The target is hydroxymyristoyl-ACP dehydratase from a Flavobacteriales bacterium.

Target sequence: MDAACRSLFHVETFAPLTEGRGWQARAVMNEQHPILQGHFPDRPVMPGVAMVQLAGALLSRGLGRPVHLRSSRVIKFLSPLEPATGTVLDLTLRVTGEEGDSVTCDVSGSCGDRAVFSIKGGFGPLPA

Starting antibody Fv, numbered sequentially along each chain: VH: EVQLVESGGGLVQPGGSLRLSCAASGYTISDYNMHWVRQAPGKGLEWVGMIIPVLGTTRFNPNFKDRFTISADTSKNTAYLQMNSLRAEDTAVYYCATLDFIYGAFQYWGQGTLVTVSS VL: DIQMTQSPSSLSASVGDRVTITCKSSQSLLYLSPDDNWLAWYQQKPGKAPKLLIYWGSSLYSGVPSRFSGSGSGTDFTLTISSLQPEDFATYYCQQSYSLPFTFGQGTKVEIK

The structures and binding effects described here, however plausible, are computed rather than measured.

The first mutant carries light Y98N, replacing a CDR-L3 tyrosine that rests against target P66. Its predicted affinity is essentially unaltered, so the starting design remains the incumbent. The shorter asparagine only grazes P66, and light Y31 loses its packing against target V67, which suggests that neither contact contributes much.

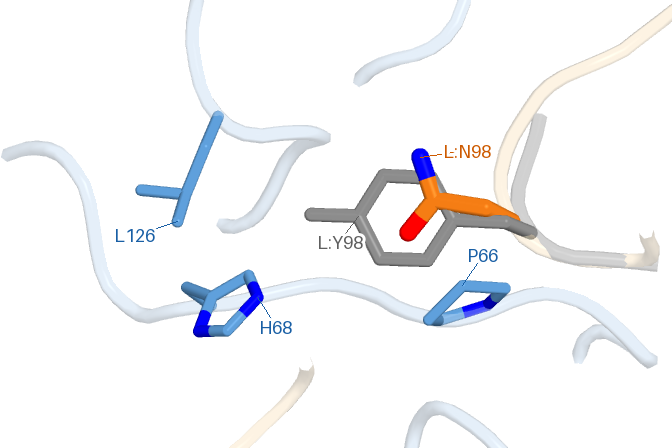
Light Y98N near target P66, H68 and L126, with the old side chain gray, the new one orange and target residues blue. Dashes in these pictures mark polar contacts in a single prediction; the discussion ignores those that don't recur across predictions.

The next mutant is heavy F101Y + light S33G. The CDR-H3 phenylalanine lies against target R61, while the CDR-L1 serine just brushes target A3 and A4. With these edits, the modelled complex appears more stable, and the mutant becomes the incumbent. The tyrosine keeps R61 and adds target F14. The glycine makes no lasting contact, and nearby light D36 loses some contact with target D2 and A3. Broader packing at heavy 101 may explain the gain, but so might a more flexible light loop.

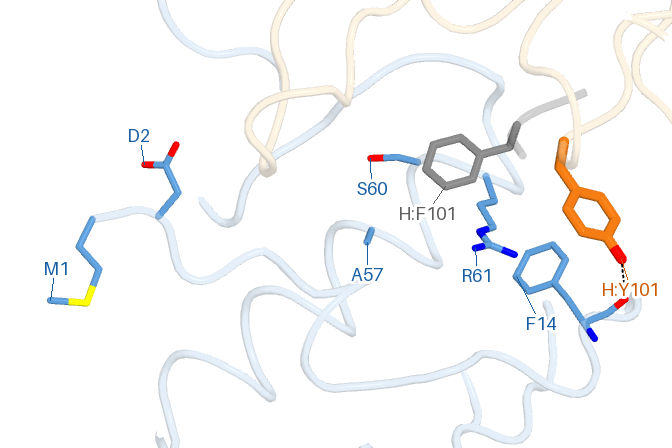
Heavy F101Y, with target F14, A57, S60 and R61.

Heavy V54Y + light Y31I alters two loops. The CDR-H2 valine nestles among target P16, R21, G22 and W23, its backbone hydrogen-bonded to that of R21. The CDR-L1 tyrosine lies across target A57, S60 and P66 to H68, bonding to S60 and the backbone of G56 and V67. The predicted binding outlook is strongly negative, and the incumbent stays. No reliable placement on the target emerges. Crowding at heavy 54, loss of the light-chain ring and hydroxyl, or both could be responsible.

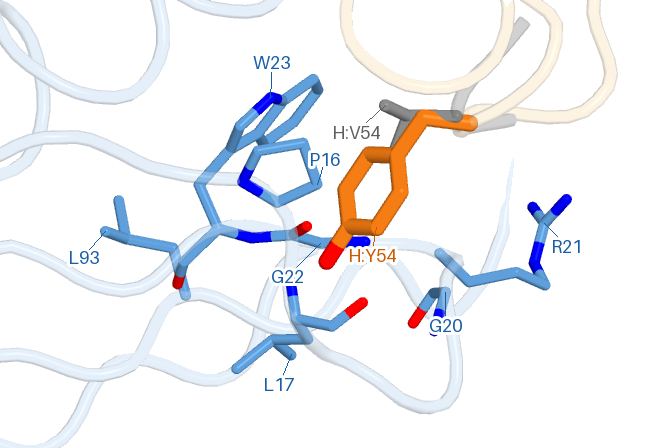
Heavy V54Y laid onto the earlier design's pose, with target P16, R21, G22 and W23.

In heavy N33L + light Y98E, the CDR-H1 asparagine being replaced hydrogen-bonds to the backbone of target G62 and L63, and the tyrosine touches target P66. The pair merits a look because it is predicted to impair binding; it is not kept. Glutamate still meets P66, but leucine merely skims target R61 to G64. Heavy V54 and L55 also lose their bonds to target R21, although heavy Y101 and light D36 gain contacts. A plausible cause is that leucine's side chain cannot hydrogen-bond, though the new charge may also matter.

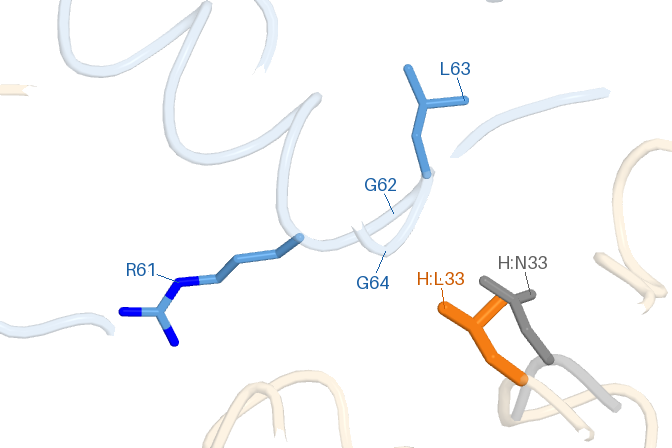
Heavy N33L beside target R61, G62, L63 and G64.

Heavy T57K replaces a CDR-H2 threonine that touches and hydrogen-bonds to target E98. Introducing it lowers the computed affinity, so threonine stays. Lysine forms a salt bridge with E98, and some contacts appear elsewhere, but heavy N33 loses its bond to target L63 and light F102 parts from target R65. The salt bridge may not repay the cost of desolvating and accommodating a long, flexible side chain.

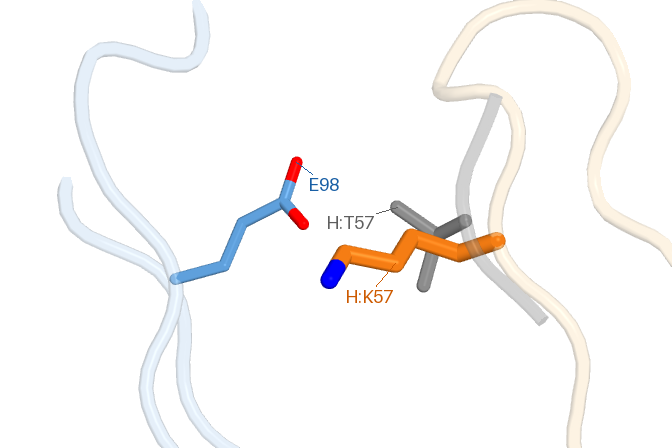
Heavy T57K beside target E98.

Light Y31N changes only the tyrosine that bonds to target G56, S60 and V67. Applied to the incumbent, it yields a binder predicted to be about equivalent, and is not adopted. Asparagine keeps contact with target P66 and hydrogen-bonds to target H68, which light L32 now touches too. These contacts seem to compensate, so the ring itself looks dispensable.

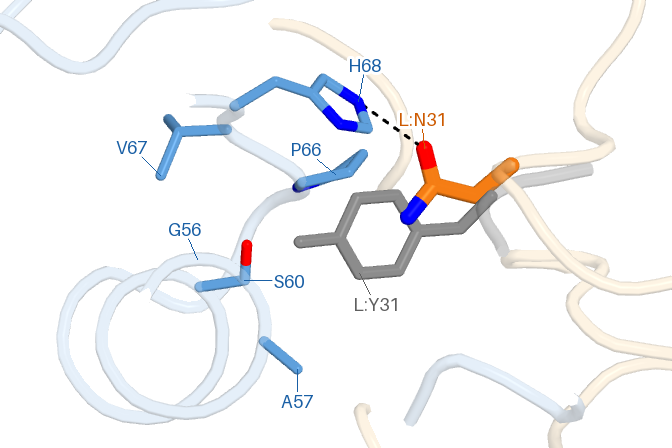
Light Y31N, with target S60, P66, V67 and H68.

Heavy Y101N replaces the ring lying against target F14 and R61. Predicted affinity is improved, and this mutant becomes the incumbent. Asparagine gives up F14 but stays against R61, hydrogen-bonding to both its side chain and its backbone. In this setting, a compact amide may suit the polar arginine better than a ring does.

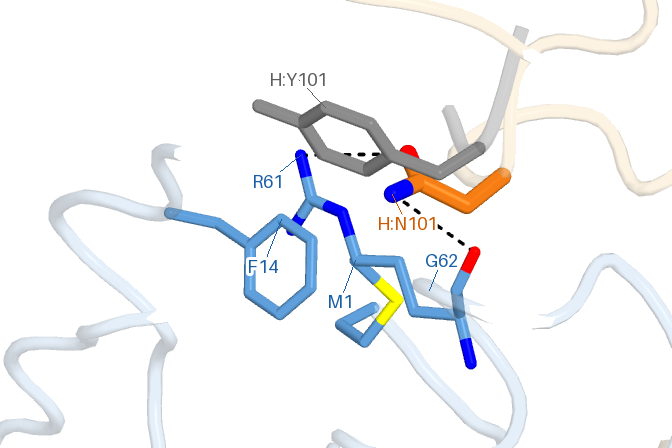
Heavy Y101N, with target F14, R61 and G62.

Heavy I29F + heavy L99Q changes a CDR-H1 isoleucine with no persistent target contact and a CDR-H3 leucine that sits against target G64. Carrying both, the modelled complex appears more stable than the incumbent, which it replaces. Glutamine preserves the packing and adds a hydrogen bond to the G64 backbone, while heavy N101 loses its bonds to target R61. The new bond is a likely contributor, since glycine leaves its backbone accessible. However, the phenylalanine, though also off the target, could help by shaping its loop.

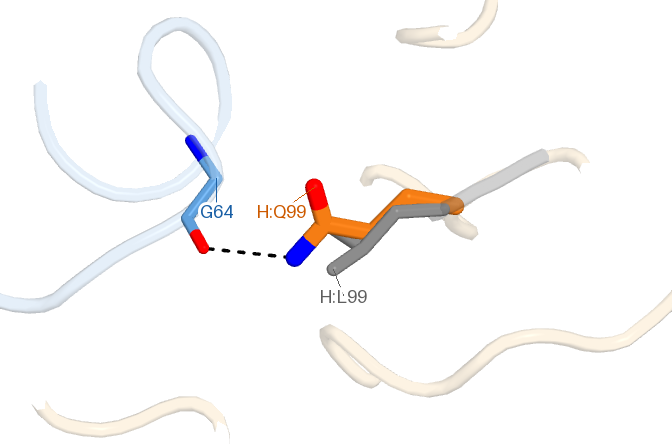
Heavy L99Q beside target G64.

Heavy I52W + light Y31V replaces a CDR-H2 isoleucine touching target W23 and L63, together with the tyrosine now bonded to target G56, A57, S60 and V67. The computed binding outlook is negative, and the incumbent stands. Tryptophan bonds to the L63 backbone but loses W23, and heavy V54 loses its backbone bond to target R21. Valine reaches only target P66 and L126. Added bulk may displace CDR-H2, and valine cannot hydrogen-bond as tyrosine or asparagine can; either could account for the decline.

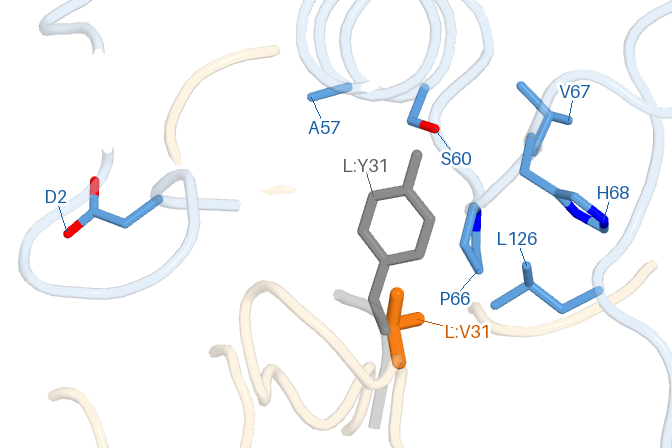
Light Y31V, with target S60, P66, H68 and L126.

Heavy N33G + heavy N101I replaces two asparagines, the first bonded to the backbone of target G62, the second now resting on target F14. The pair is instructive because it is expected to weaken binding, and it is set aside. Isoleucine touches both F14 and target R61, but glycine holds no contact, and heavy I52 slips off target W23. Losing the heavy 33 amide, as in N33L, is a plausible cause, although neither mutant isolates it.

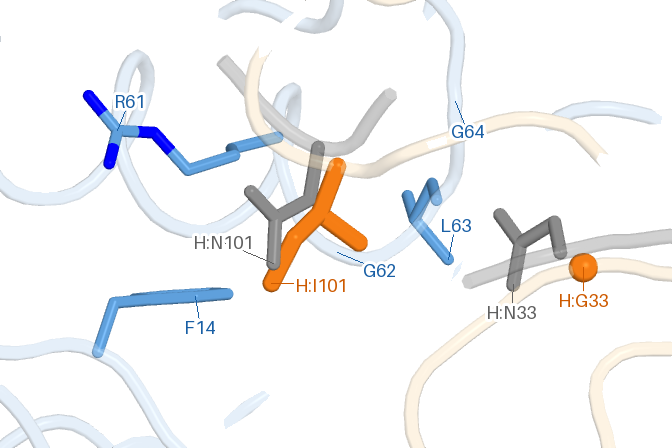
Heavy N33G and N101I, with target F14 and R61 to G64.

Heavy A105G trims a CDR-H3 residue that has no consistent contact with the target. Introducing it leaves predicted affinity about where it was, and alanine stays. Glycine likewise makes no lasting contact, so the methyl group probably matters little.

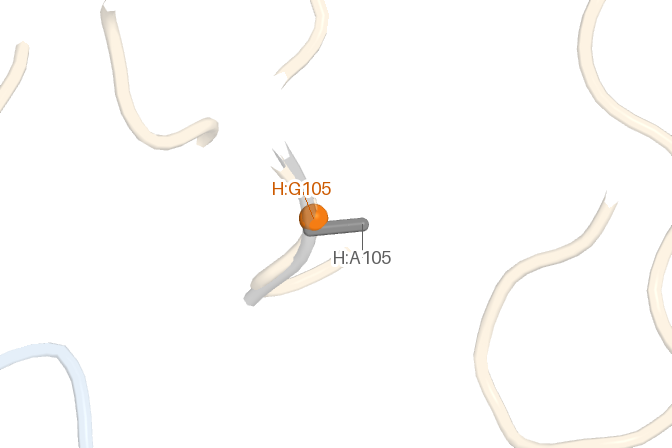
Heavy A105G, with no target residue near enough to draw.

Light S97A alters a CDR-L3 serine that only brushes target G64, R65 and P66. It yields a binder modelled as comparable to the incumbent, which is retained. Alanine makes the same glancing contacts, suggesting that the hydroxyl adds little.

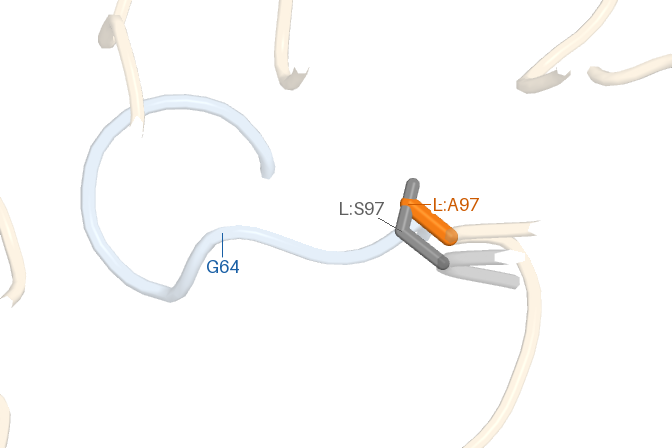
Light S97A near target G64.

Heavy R59H replaces a CDR-H2 arginine that bonds to the backbone of target G100 but lies near the like charge of target R65. Predicted affinity is about unchanged, and arginine stays. Histidine only skims target R65, G100 and D101. Relief from repulsion may offset the lost hydrogen bond.

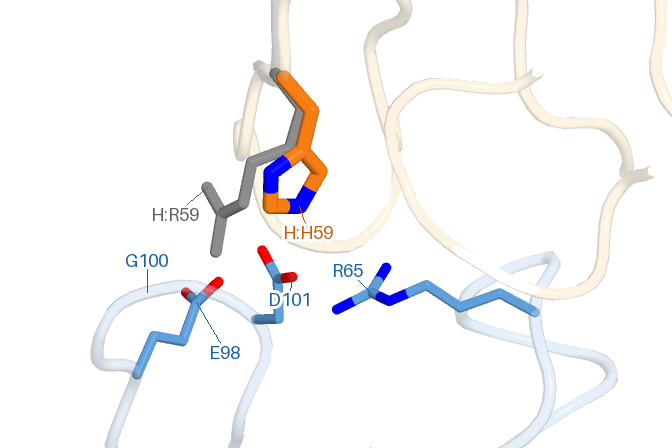
Heavy R59H, with target R65, E98, G100 and D101.

Heavy S30N + heavy L55I changes a CDR-H1 serine grazing target P16 and a CDR-H2 leucine set against target R21, W23 and V95. With these edits, the modelled complex appears about as stable as the incumbent, and neither is kept. Asparagine remains marginal, while isoleucine preserves the packing but loses leucine's backbone bond to R21. Hydrophobic fit may matter more here than that bond.

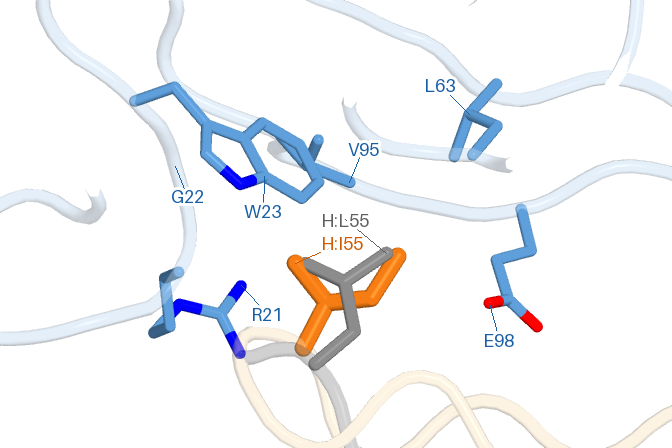
Heavy L55I, with target R21, W23 and V95.

The best design carries heavy I29F + heavy L99Q + heavy F101N + light S33G, and is predicted to bind far better than the start.

Final sequence: VH: EVQLVESGGGLVQPGGSLRLSCAASGYTFSDYNMHWVRQAPGKGLEWVGMIIPVLGTTRFNPNFKDRFTISADTSKNTAYLQMNSLRAEDTAVYYCATQDNIYGAFQYWGQGTLVTVSS VL: DIQMTQSPSSLSASVGDRVTITCKSSQSLLYLGPDDNWLAWYQQKPGKAPKLLIYWGSSLYSGVPSRFSGSGSGTDFTLTISSLQPEDFATYYCQQSYSLPFTFGQGTKVEIK

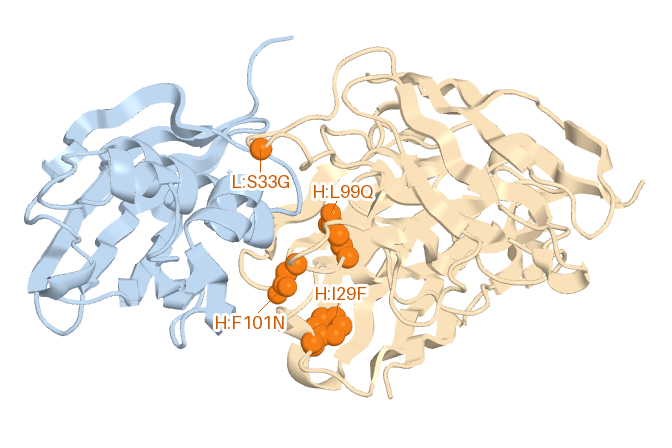
The final complex, with the target pale blue, the binder pale orange and side chains that differ from the start as orange spheres.

The predictions favor a binder that meets this target's accessible backbone with neutral polar side chains: heavy N33 at target G62, heavy Q99 at target G64, and light Y31 around target S60 and V67. Asparagine serves about equally at light 31, and is preferred to tyrosine at heavy 101, beside target F14 and R61. Medium-sized aliphatic residues at heavy 52, 54 and 55 cover the patch around target W23, heavy T57 meets target E98, and light W38, L100 and F102 supply nonpolar surface against target R65. Heavy 59 and 105 and light 97 and 98 each tolerate a smaller residue.

The predictions disfavor lysine at heavy 57 despite its salt bridge. Less certainly, because the edits come in pairs, they argue against large aromatics at heavy 52 or 54, branched aliphatics at light 31, and removing the amide at heavy 33.